# Designing a minibinder against an Anaeromyxobacter CheW-like domain-containing protein

Target, the Anaeromyxobacter CheW-like domain-containing protein: MSARATLEELRAEFDAAFDAPPAGPAPAEVPLLVLRAGAGRVAVRALETGGLVACGRIEPVPSRRRELLGVTGLRGTLLPVYGLARLLGLEEGGEAPRWLLLAGGPARLGLAFGALEAYRRVPAAALEAARGGAGPLRELVRLEGAAVPVASLPALLREIGLS

Starting binder: MKKEGEYDIMYFFKRASDPNMSEEERKELAKELEDSDDEFFEFLEGMDKEEQKVILDIYLDIKDNLPDIPESKKKFFKKVLELVEKQ

The two are predicted to dock like this:
Amino acid sequence: MSARATLEELRAEFDAAFDAPPAGPAPAEVPLLVLRAGAGRVAVRALETGGLVACGRIEPVPSRRRELLGVTGLRGTLLPVYGLARLLGLEEGGEAPRWLLLAGGPARLGLAFGALEAYRRVPAAALEAARGGAGPLRELVRLEGAAVPVASLPALLREIGLS
Amino acid sequence: MKKEGEYDIMYFFKRASDPNMSEEERKELAKELEDSDDEFFEFLEGMDKEEQKVILDIYLDIKDNLPDIPESKKKFFKKVLELVEKQ
Repeated sequence: MSARATLEELRAEFDAAFDAPPAGPAPAEVPLLVLRAGAGRVAVRALETGGLVACGRIEPVPSRRRELLGVTGLRGTLLPVYGLARLLGLEEGGEAPRWLLLAGGPARLGLAFGALEAYRRVPAAALEAARGGAGPLRELVRLEGAAVPVASLPALLREIGLS
Repeated sequence: MKKEGEYDIMYFFKRASDPNMSEEERKELAKELEDSDDEFFEFLEGMDKEEQKVILDIYLDIKDNLPDIPESKKKFFKKVLELVEKQ
């Protein structure tokens, strides 16, 4: 990786972002985080998250819930950690989780996933009902021609038993 | 937010997205964001290049929703250069 090429890329992105006109109010846009969860891609509404932090060490705990990976320390407390791919019924890719989405109020639980792939702002109209959608995967969005399921974090919390 | 090793960009994102924030609160948040820049760049150092780009996109969207702080662009760019030179 060339430091000069990386610098030019970062500078160009900076100049584009800082020089972009502060246009009048944009149409209603929905900010999305695009994640790799197991072997698949999934998007979540950024405003539904309670936080996004690096995934520390997860200590396994005995549980009948396959989706519960264990507990981790965060800000001086223990946080239960669920596998995001497991909760969504997605095939696991084998990679260790690197990220936690925080949900359920102030740090009530973490949803572990492998990679943060993109941040996108889309028009609300771009969010479509998913054919055959169920539970938390009832919507999709098309990004560069590919359909990406949109998971509802409130619906995931209901499946775990948190309101 | 000075908790060691636990930088959370979504704290700033959600606060900056609050339509009820007063102009004074917006200025205070902008200052808090700038005061956390060292933690932000330490957070970036632990990521690969693609994830760094995603986090930078979020950060810049946050700044677009907050008032400008004088010299903020220059100061932030200097830290970006320092990050690149370490890699």

All structures and binding effects here are computed estimates, untested by experiment.

## I9M+D61H+F77M

Modeling suggests that I9M+D61H+F77M binds about as well as the template (the best design so far, here the starting binder), so the changes are not kept. H61 gives up the salt bridge to target R121 but hydrogen-bonds to both it and Y119, which may compensate. M77 keeps target F14 while losing R11, and M9 makes no steady contact.

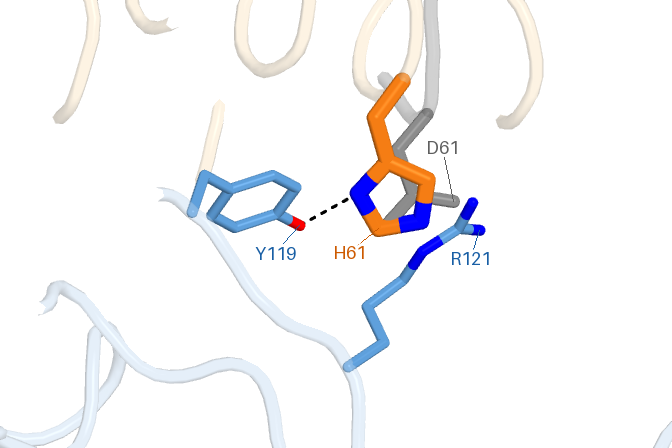
D61H beside target Y119 and R121, with the old side chain gray, the new one orange and target residues blue. Only one of the repeated predictions is pictured each time, with dashes for its possible hydrogen bonds; the description keeps to bonds found in a majority of the models.

## E51K+V54I+L60K+D61R

With E51K+V54I+L60K+D61R, predicted binding gets far worse, and no reliable pose emerges. In the template, helix 3 residues E51 and D61 pair with target R98 and R121, while L60 lies against target F14, A17 and F18. Reversing both acids and charging a hydrophobic contact could each hurt, and V54I can't be judged separately.

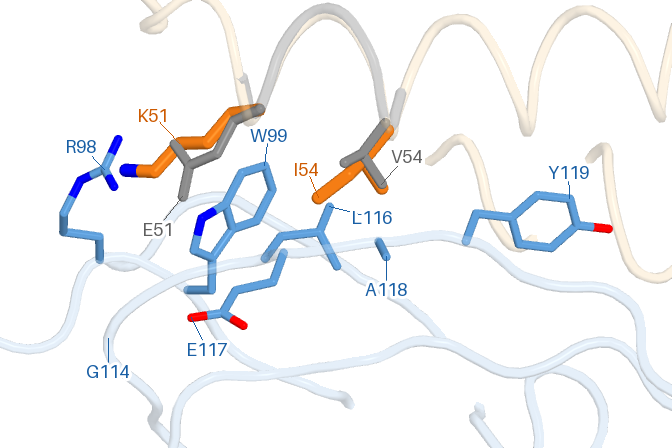
E51K and V54I laid onto the template's pose, near target R98, W99, L116 and Y119.

## F13L+D61E+F77Y

F13L+D61E+F77Y is a predicted loss for binding. On helix 1, the smaller L13 holds target L47 and Y119 but no longer reaches P31 and A46. E61 keeps the salt bridge without the hydrogen bond to target Y119. Y77 trades target F14 for F18 and hydrogen-bonds to R11. Any of the three might contribute.

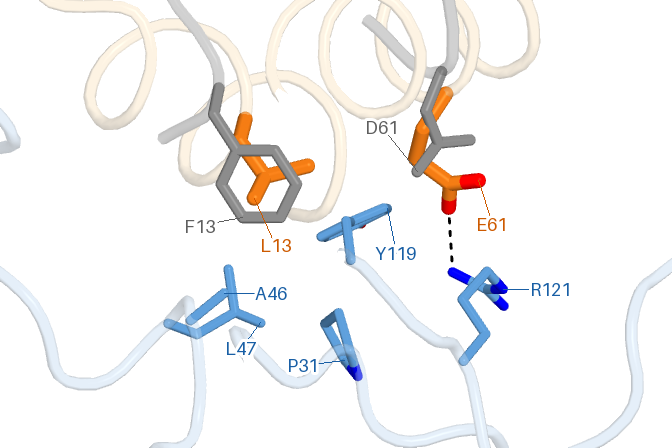
F13L and D61E with target P31, A46, L47, Y119 and R121.

## F13N+K49R+E51R+K73M

Computationally, F13N+K49R+E51R+K73M binds far less favorably than the template. There is no trustworthy pose, so only the old contacts offer clues. N13 removes a ring from a largely hydrophobic patch, and R51 puts a positive charge where an acid paired with target R98. Both look more suspect than the changes to K49, which only grazed the target, and K73, which touched target F18.

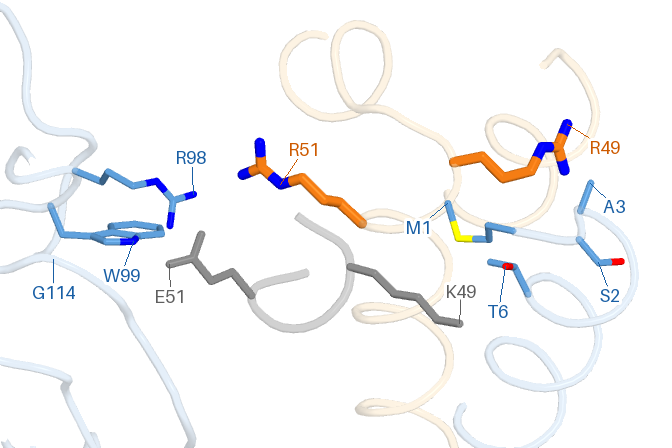
E51R and K49R laid onto the template's pose, with target M1, T6, R98 and W99.

## D8W+L56R+D61E

Predicted affinity following D8W+L56R+D61E turns out much lower. D8, in the loop before helix 1, forms a salt bridge with target R75 and a hydrogen bond to the L52 backbone. W8 makes neither, and its packing against target G51, R75 and L102 seems a poor substitute. R56 remains marginal, while E61 retains the salt bridge and hydrogen bond of D61.

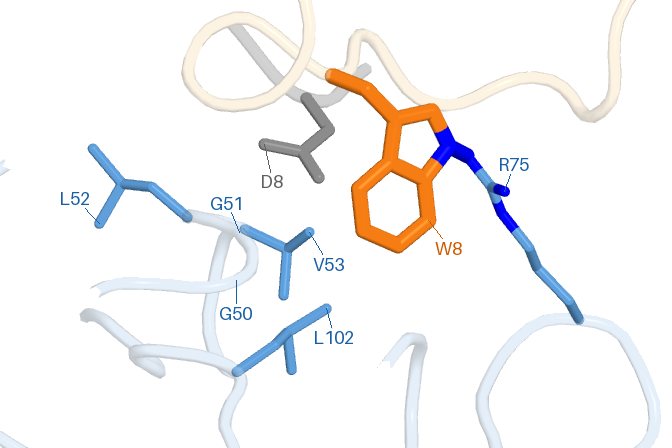
D8W among target G51, L52, V53, R75 and L102.

## D61Y+L81F+Q87L

Introducing D61Y+L81F+Q87L decreases the modeled affinity. Y61 rests against target Y119 and R121 with no hydrogen bond or salt bridge, a plausible cost. On helix 4, F81 spreads from target L7 onto L10, R11 and F14, but binder F76 loses F14, so the added bulk may partly displace existing packing. Position 87 stays off the interface.

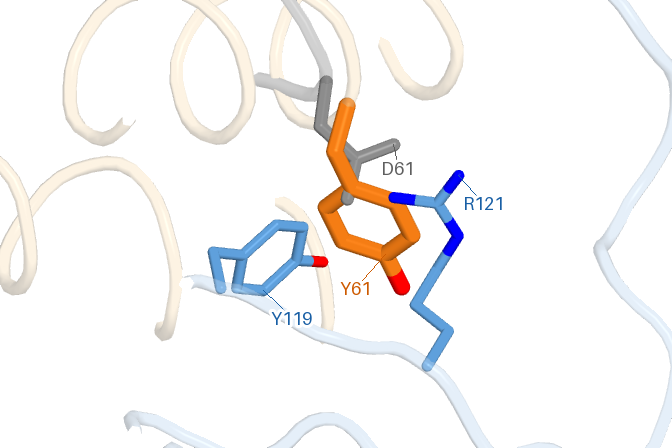
D61Y next to target Y119 and R121.

## F13V+E51D+D64M+K73Y

The modeled complex suggests that F13V+E51D+D64M+K73Y loosens binding. V13 only brushes the patch that phenylalanine filled, which is my leading suspect. D51 preserves the polar bonds to target R98, W99 and the L116 backbone, though it stops packing against L116. The mutant falls behind even though M64 adds packing on target A17 and Y73 on F14.

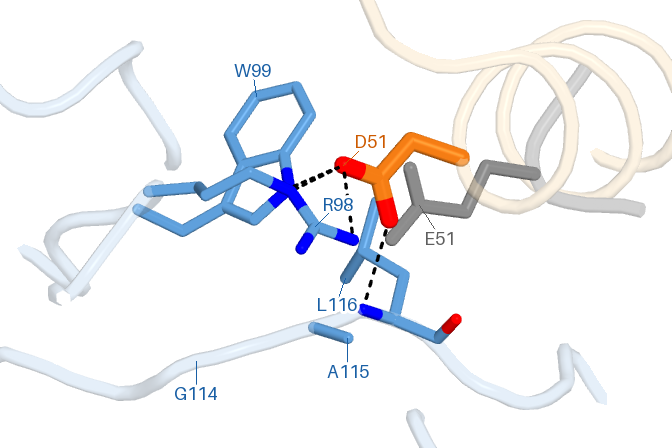
E51D with target R98, W99 and L116.

## D8S+K53T+D64Q+Q87M

When it comes to D8S+K53T+D64Q+Q87M, predicted binding gets worse. S8 loses the bonds to target R75 and L52, and T53 loses the salt bridge to target E13. Removing these charge pairs probably outweighs what Q64 gains, namely packing on target A17 and a backbone hydrogen bond with A23. M87 has no lasting contact.

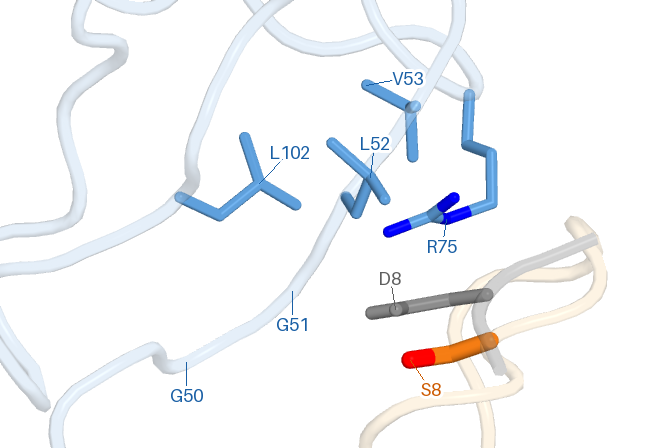
D8S near target G51, L52 and R75.

## D8Y+G46Q+D61T

D8Y+G46Q+D61T is a large predicted loss, with no dependable pose. It removes the acids facing target R75 and R121 together, a likely reason. Binder G46 had no steady target contact, so the contacts say nothing about G46Q.

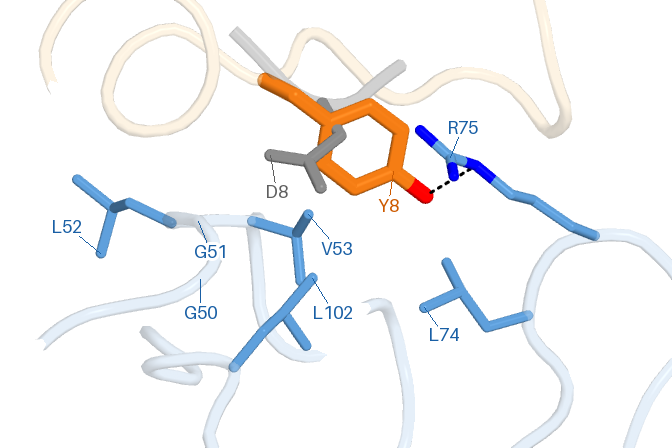
D8Y with target G51, L52, L74 and R75.

## S17N+D64Q+K73M+V80Y

In the calculations, S17N+D64Q+K73M+V80Y binds more favorably than the template and takes its place. N17 settles against target L47, which serine only skimmed, and Q64 makes a backbone hydrogen bond with target A23. M73 extends from target F18 onto F14, an aromatic surface that suits an uncharged, flexible chain. Y80 covers target L10 and F14 as valine did. Credit belongs to the set, since D64Q and K73M also appeared in weaker mutants.

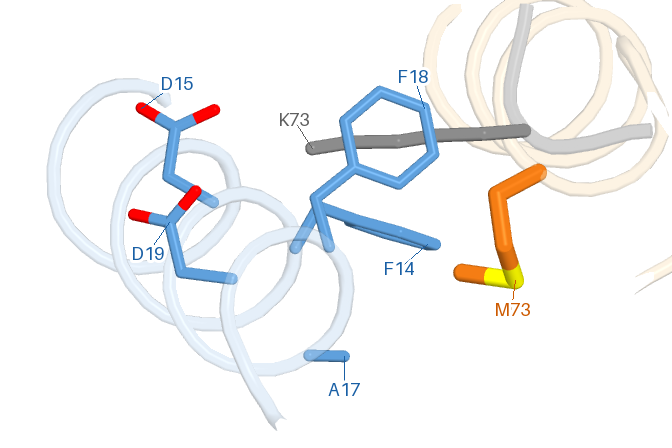
K73M beside target F14, D15, F18 and D19.

## D8T+N17E+M47V+D61E

Computed affinity following D8T+N17E+M47V+D61E turns out lower than the new template's. The contacts don't explain this well. T8 touches target G51, which is all D8 does in this template's model, and V47 keeps target W99. E17 and E61 both form salt bridges with target R121. Two acids might crowd that arginine, but that is a guess.

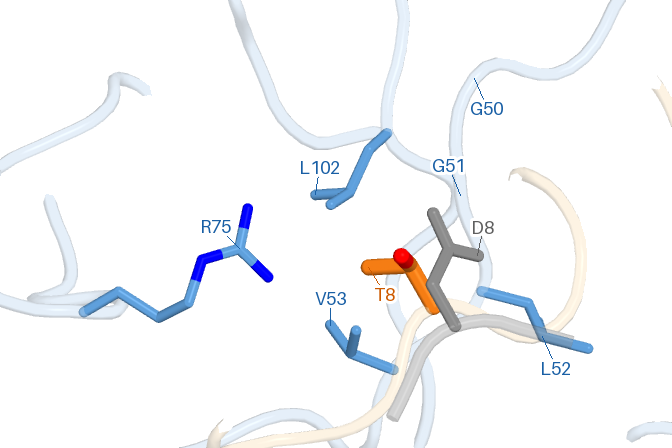
D8T near target G51, L52 and R75.

## F13H+M47A+N65R

Introducing F13H+M47A+N65R increases predicted affinity, and this mutant becomes the template. H13 still packs on target P31, L47 and Y119, giving up A46 but adding a hydrogen bond to Y119. A ring with polar atoms may suit this spot better than the leucine, valine or asparagine tried earlier. A47 still touches target W99, and binder N17 gains a hydrogen bond to target R121. R65 sits near that same positive residue, so I wouldn't assume every change helps.

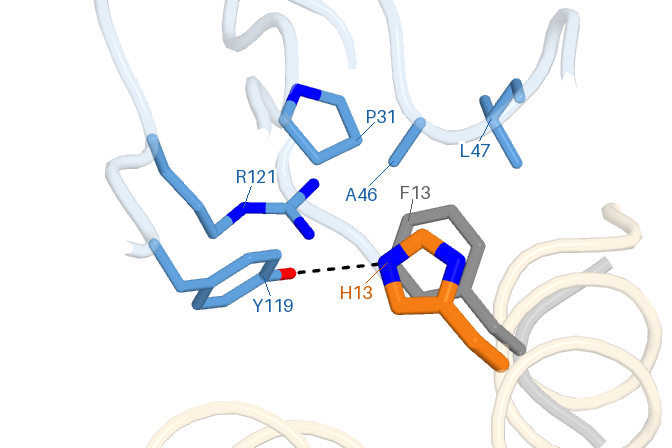
F13H among target P31, A46, L47, Y119 and R121.

## D8K+A47Y+R65N+E85K

The model suggests that D8K+A47Y+R65N+E85K greatly loosens binding. The pose shifts, and K8 leaves the site where aspartate bonded to target R75 and L52, consistent with charge repulsion. Y47 touches target W99, but binder F43 loses that contact and E51 loses its bond to the target L116 backbone. N65 relieves the like-charge pairing with target R121 without rescuing the mutant, and K85 is out of contact.

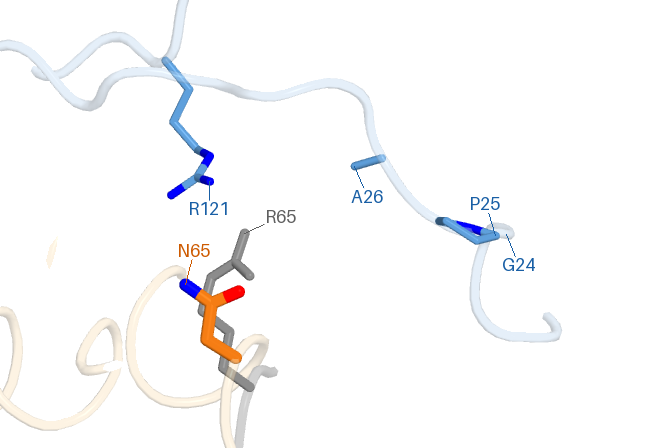
R65N near target G24, P25, A26 and R121.

## E51L+I55T+D68R+F77Y

With E51L+I55T+D68R+F77Y, expected binding gets far worse. L51 still touches target W99 but can't make glutamate's salt bridge or hydrogen bonds. The smaller, polar T55 loses target W99 and L116, so both changes strip the same site. R68 gains hydrogen bonds to the target backbone at A17, F18 and A20, apparently too little in return. Y77 keeps the contacts of phenylalanine.

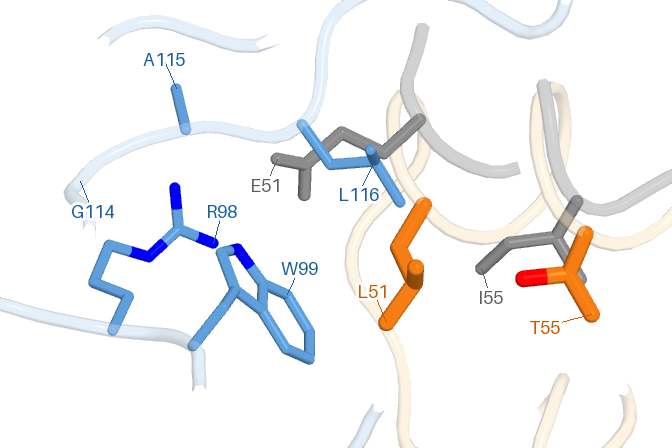
E51L and I55T facing target R98, W99 and L116.

## E6D+E51W+L56W+E85K

E6D+E51W+L56W+E85K is a major loss for modeled binding. W51 packs broadly against target W99, F113, A115 and L116, yet makes none of the old polar bonds, suggesting that bulk can't replace them. W56 slips off target F14 and only grazes L10. D6 loses target L74, while K85 picks up packing on L7.

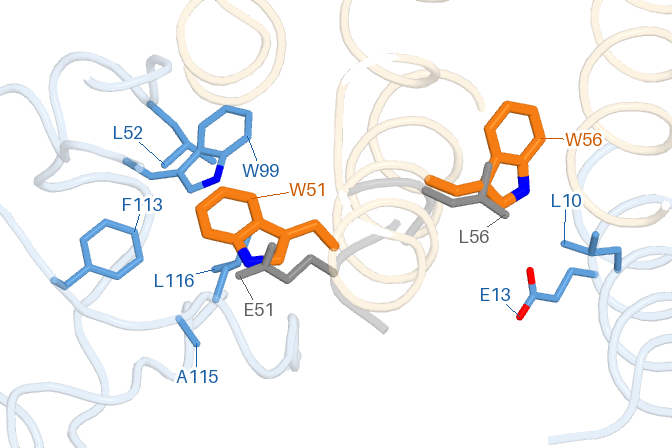
E51W and L56W with target L10, E13, W99, F113 and L116.

## M10Q+D48Q+V54W

Computationally, M10Q+D48Q+V54W binds less favorably than the template. Q10 hydrogen-bonds to target T49 and the A46 backbone but sheds methionine's packing on L33 and A46. Q48 forfeits a salt bridge to target R98. W54 adds target Y119 and a bond to the E117 backbone, while binder I55 loses L116 and D57 loses Y119, perhaps through crowding.

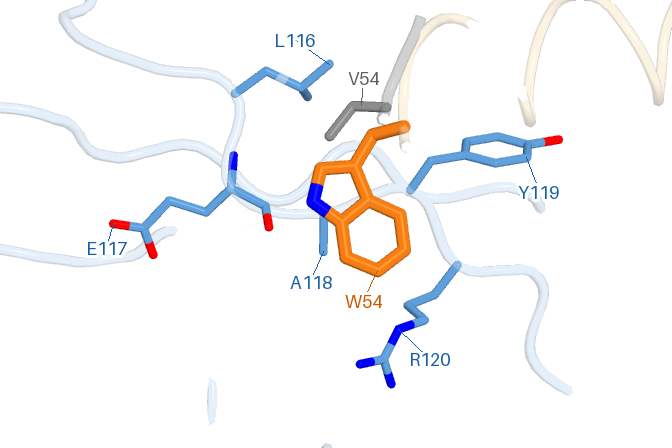
V54W along target L116, E117, A118 and Y119.

## D8R+E51R+D57G+R65Q

Predicted affinity following D8R+E51R+D57G+R65Q turns out far lower. R8 disengages, and R51 touches target W99 and A115 without its predecessor's polar bonds. Both put arginine where the target already has one, at R75 and R98. G57 and Q65 remove like-charge pairings with target E13 and R121, but G57 also gives up most of its Y119 contact and may destabilize helix 3.

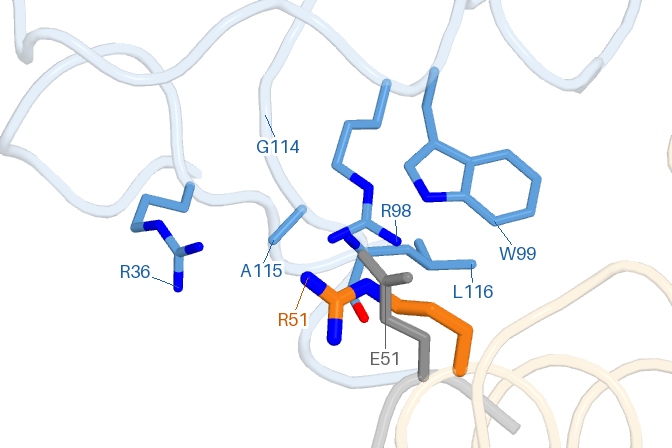
E51R with target R98, W99, A115 and L116.

## E6D+I58L+M73K

Introducing E6D+I58L+M73K leaves predicted affinity about unchanged, so the template stays. D6 exchanges packing on target L74 for a salt bridge to R75, and L58 keeps target Y119 but loses L33. K73 loses target F14 while pairing with D15 and D19. These trades may cancel, suggesting that position 73 can use either the aromatic surface or the nearby acids.

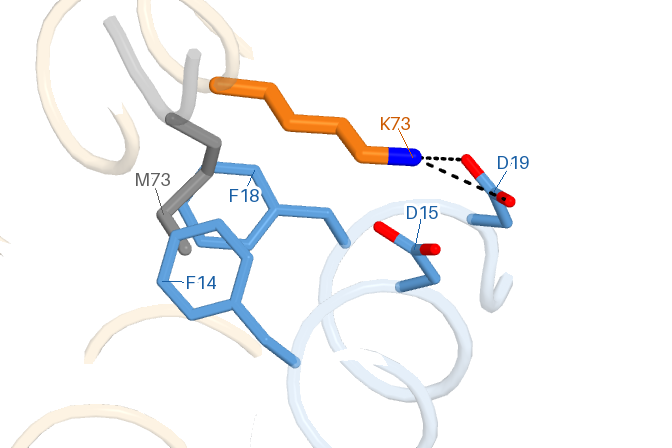
M73K with target F14, D15, F18 and D19.

## What the predictions favor

The best design overall combines S17N+D64Q+K73M+V80Y with F13H+M47A+N65R and is predicted to bind better than the starting binder.

Final sequence: MKKEGEYDIMYFHKRANDPNMSEEERKELAKELEDSDDEFFEFLEGADKEEQKVILDIYLDIKQRLPDIPESMKKFFKKYLELVEKQ

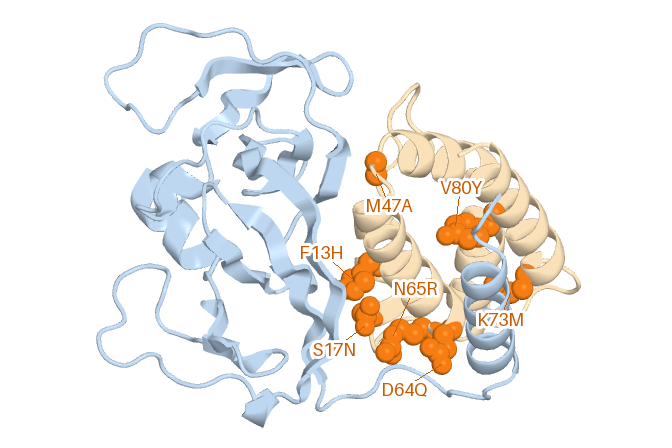
The final complex, with the target pale blue, the binder pale orange and side chains that differ from the start as orange spheres.

Every mutant carries several changes, so preferences at single positions are inferences. The predictions most consistently favor acids facing the target's arginines: binder D8 at R75, and E51 at R98, where it also hydrogen-bonds to W99 and the L116 backbone. Every mutant altering either fares worse. Binder D61 suits target Y119 and R121, and only the mutant with histidine there holds level.

Binder position 13 appears to need a ring against target P31, L47 and Y119, with histidine in the best design. The models also favor retaining hydrophobic side chains: M10 at target L33 and L52, V54 and I55 at L116, and L56, L60, F76, F77, Y80 and L81 along the target helix bearing L7, L10 and F14. Position 73 seems to accept methionine or lysine.

Avoid positive charge at binder positions 8, 51 and 61, small side chains at 13, and trading the acids' polar bonds for bulky packing.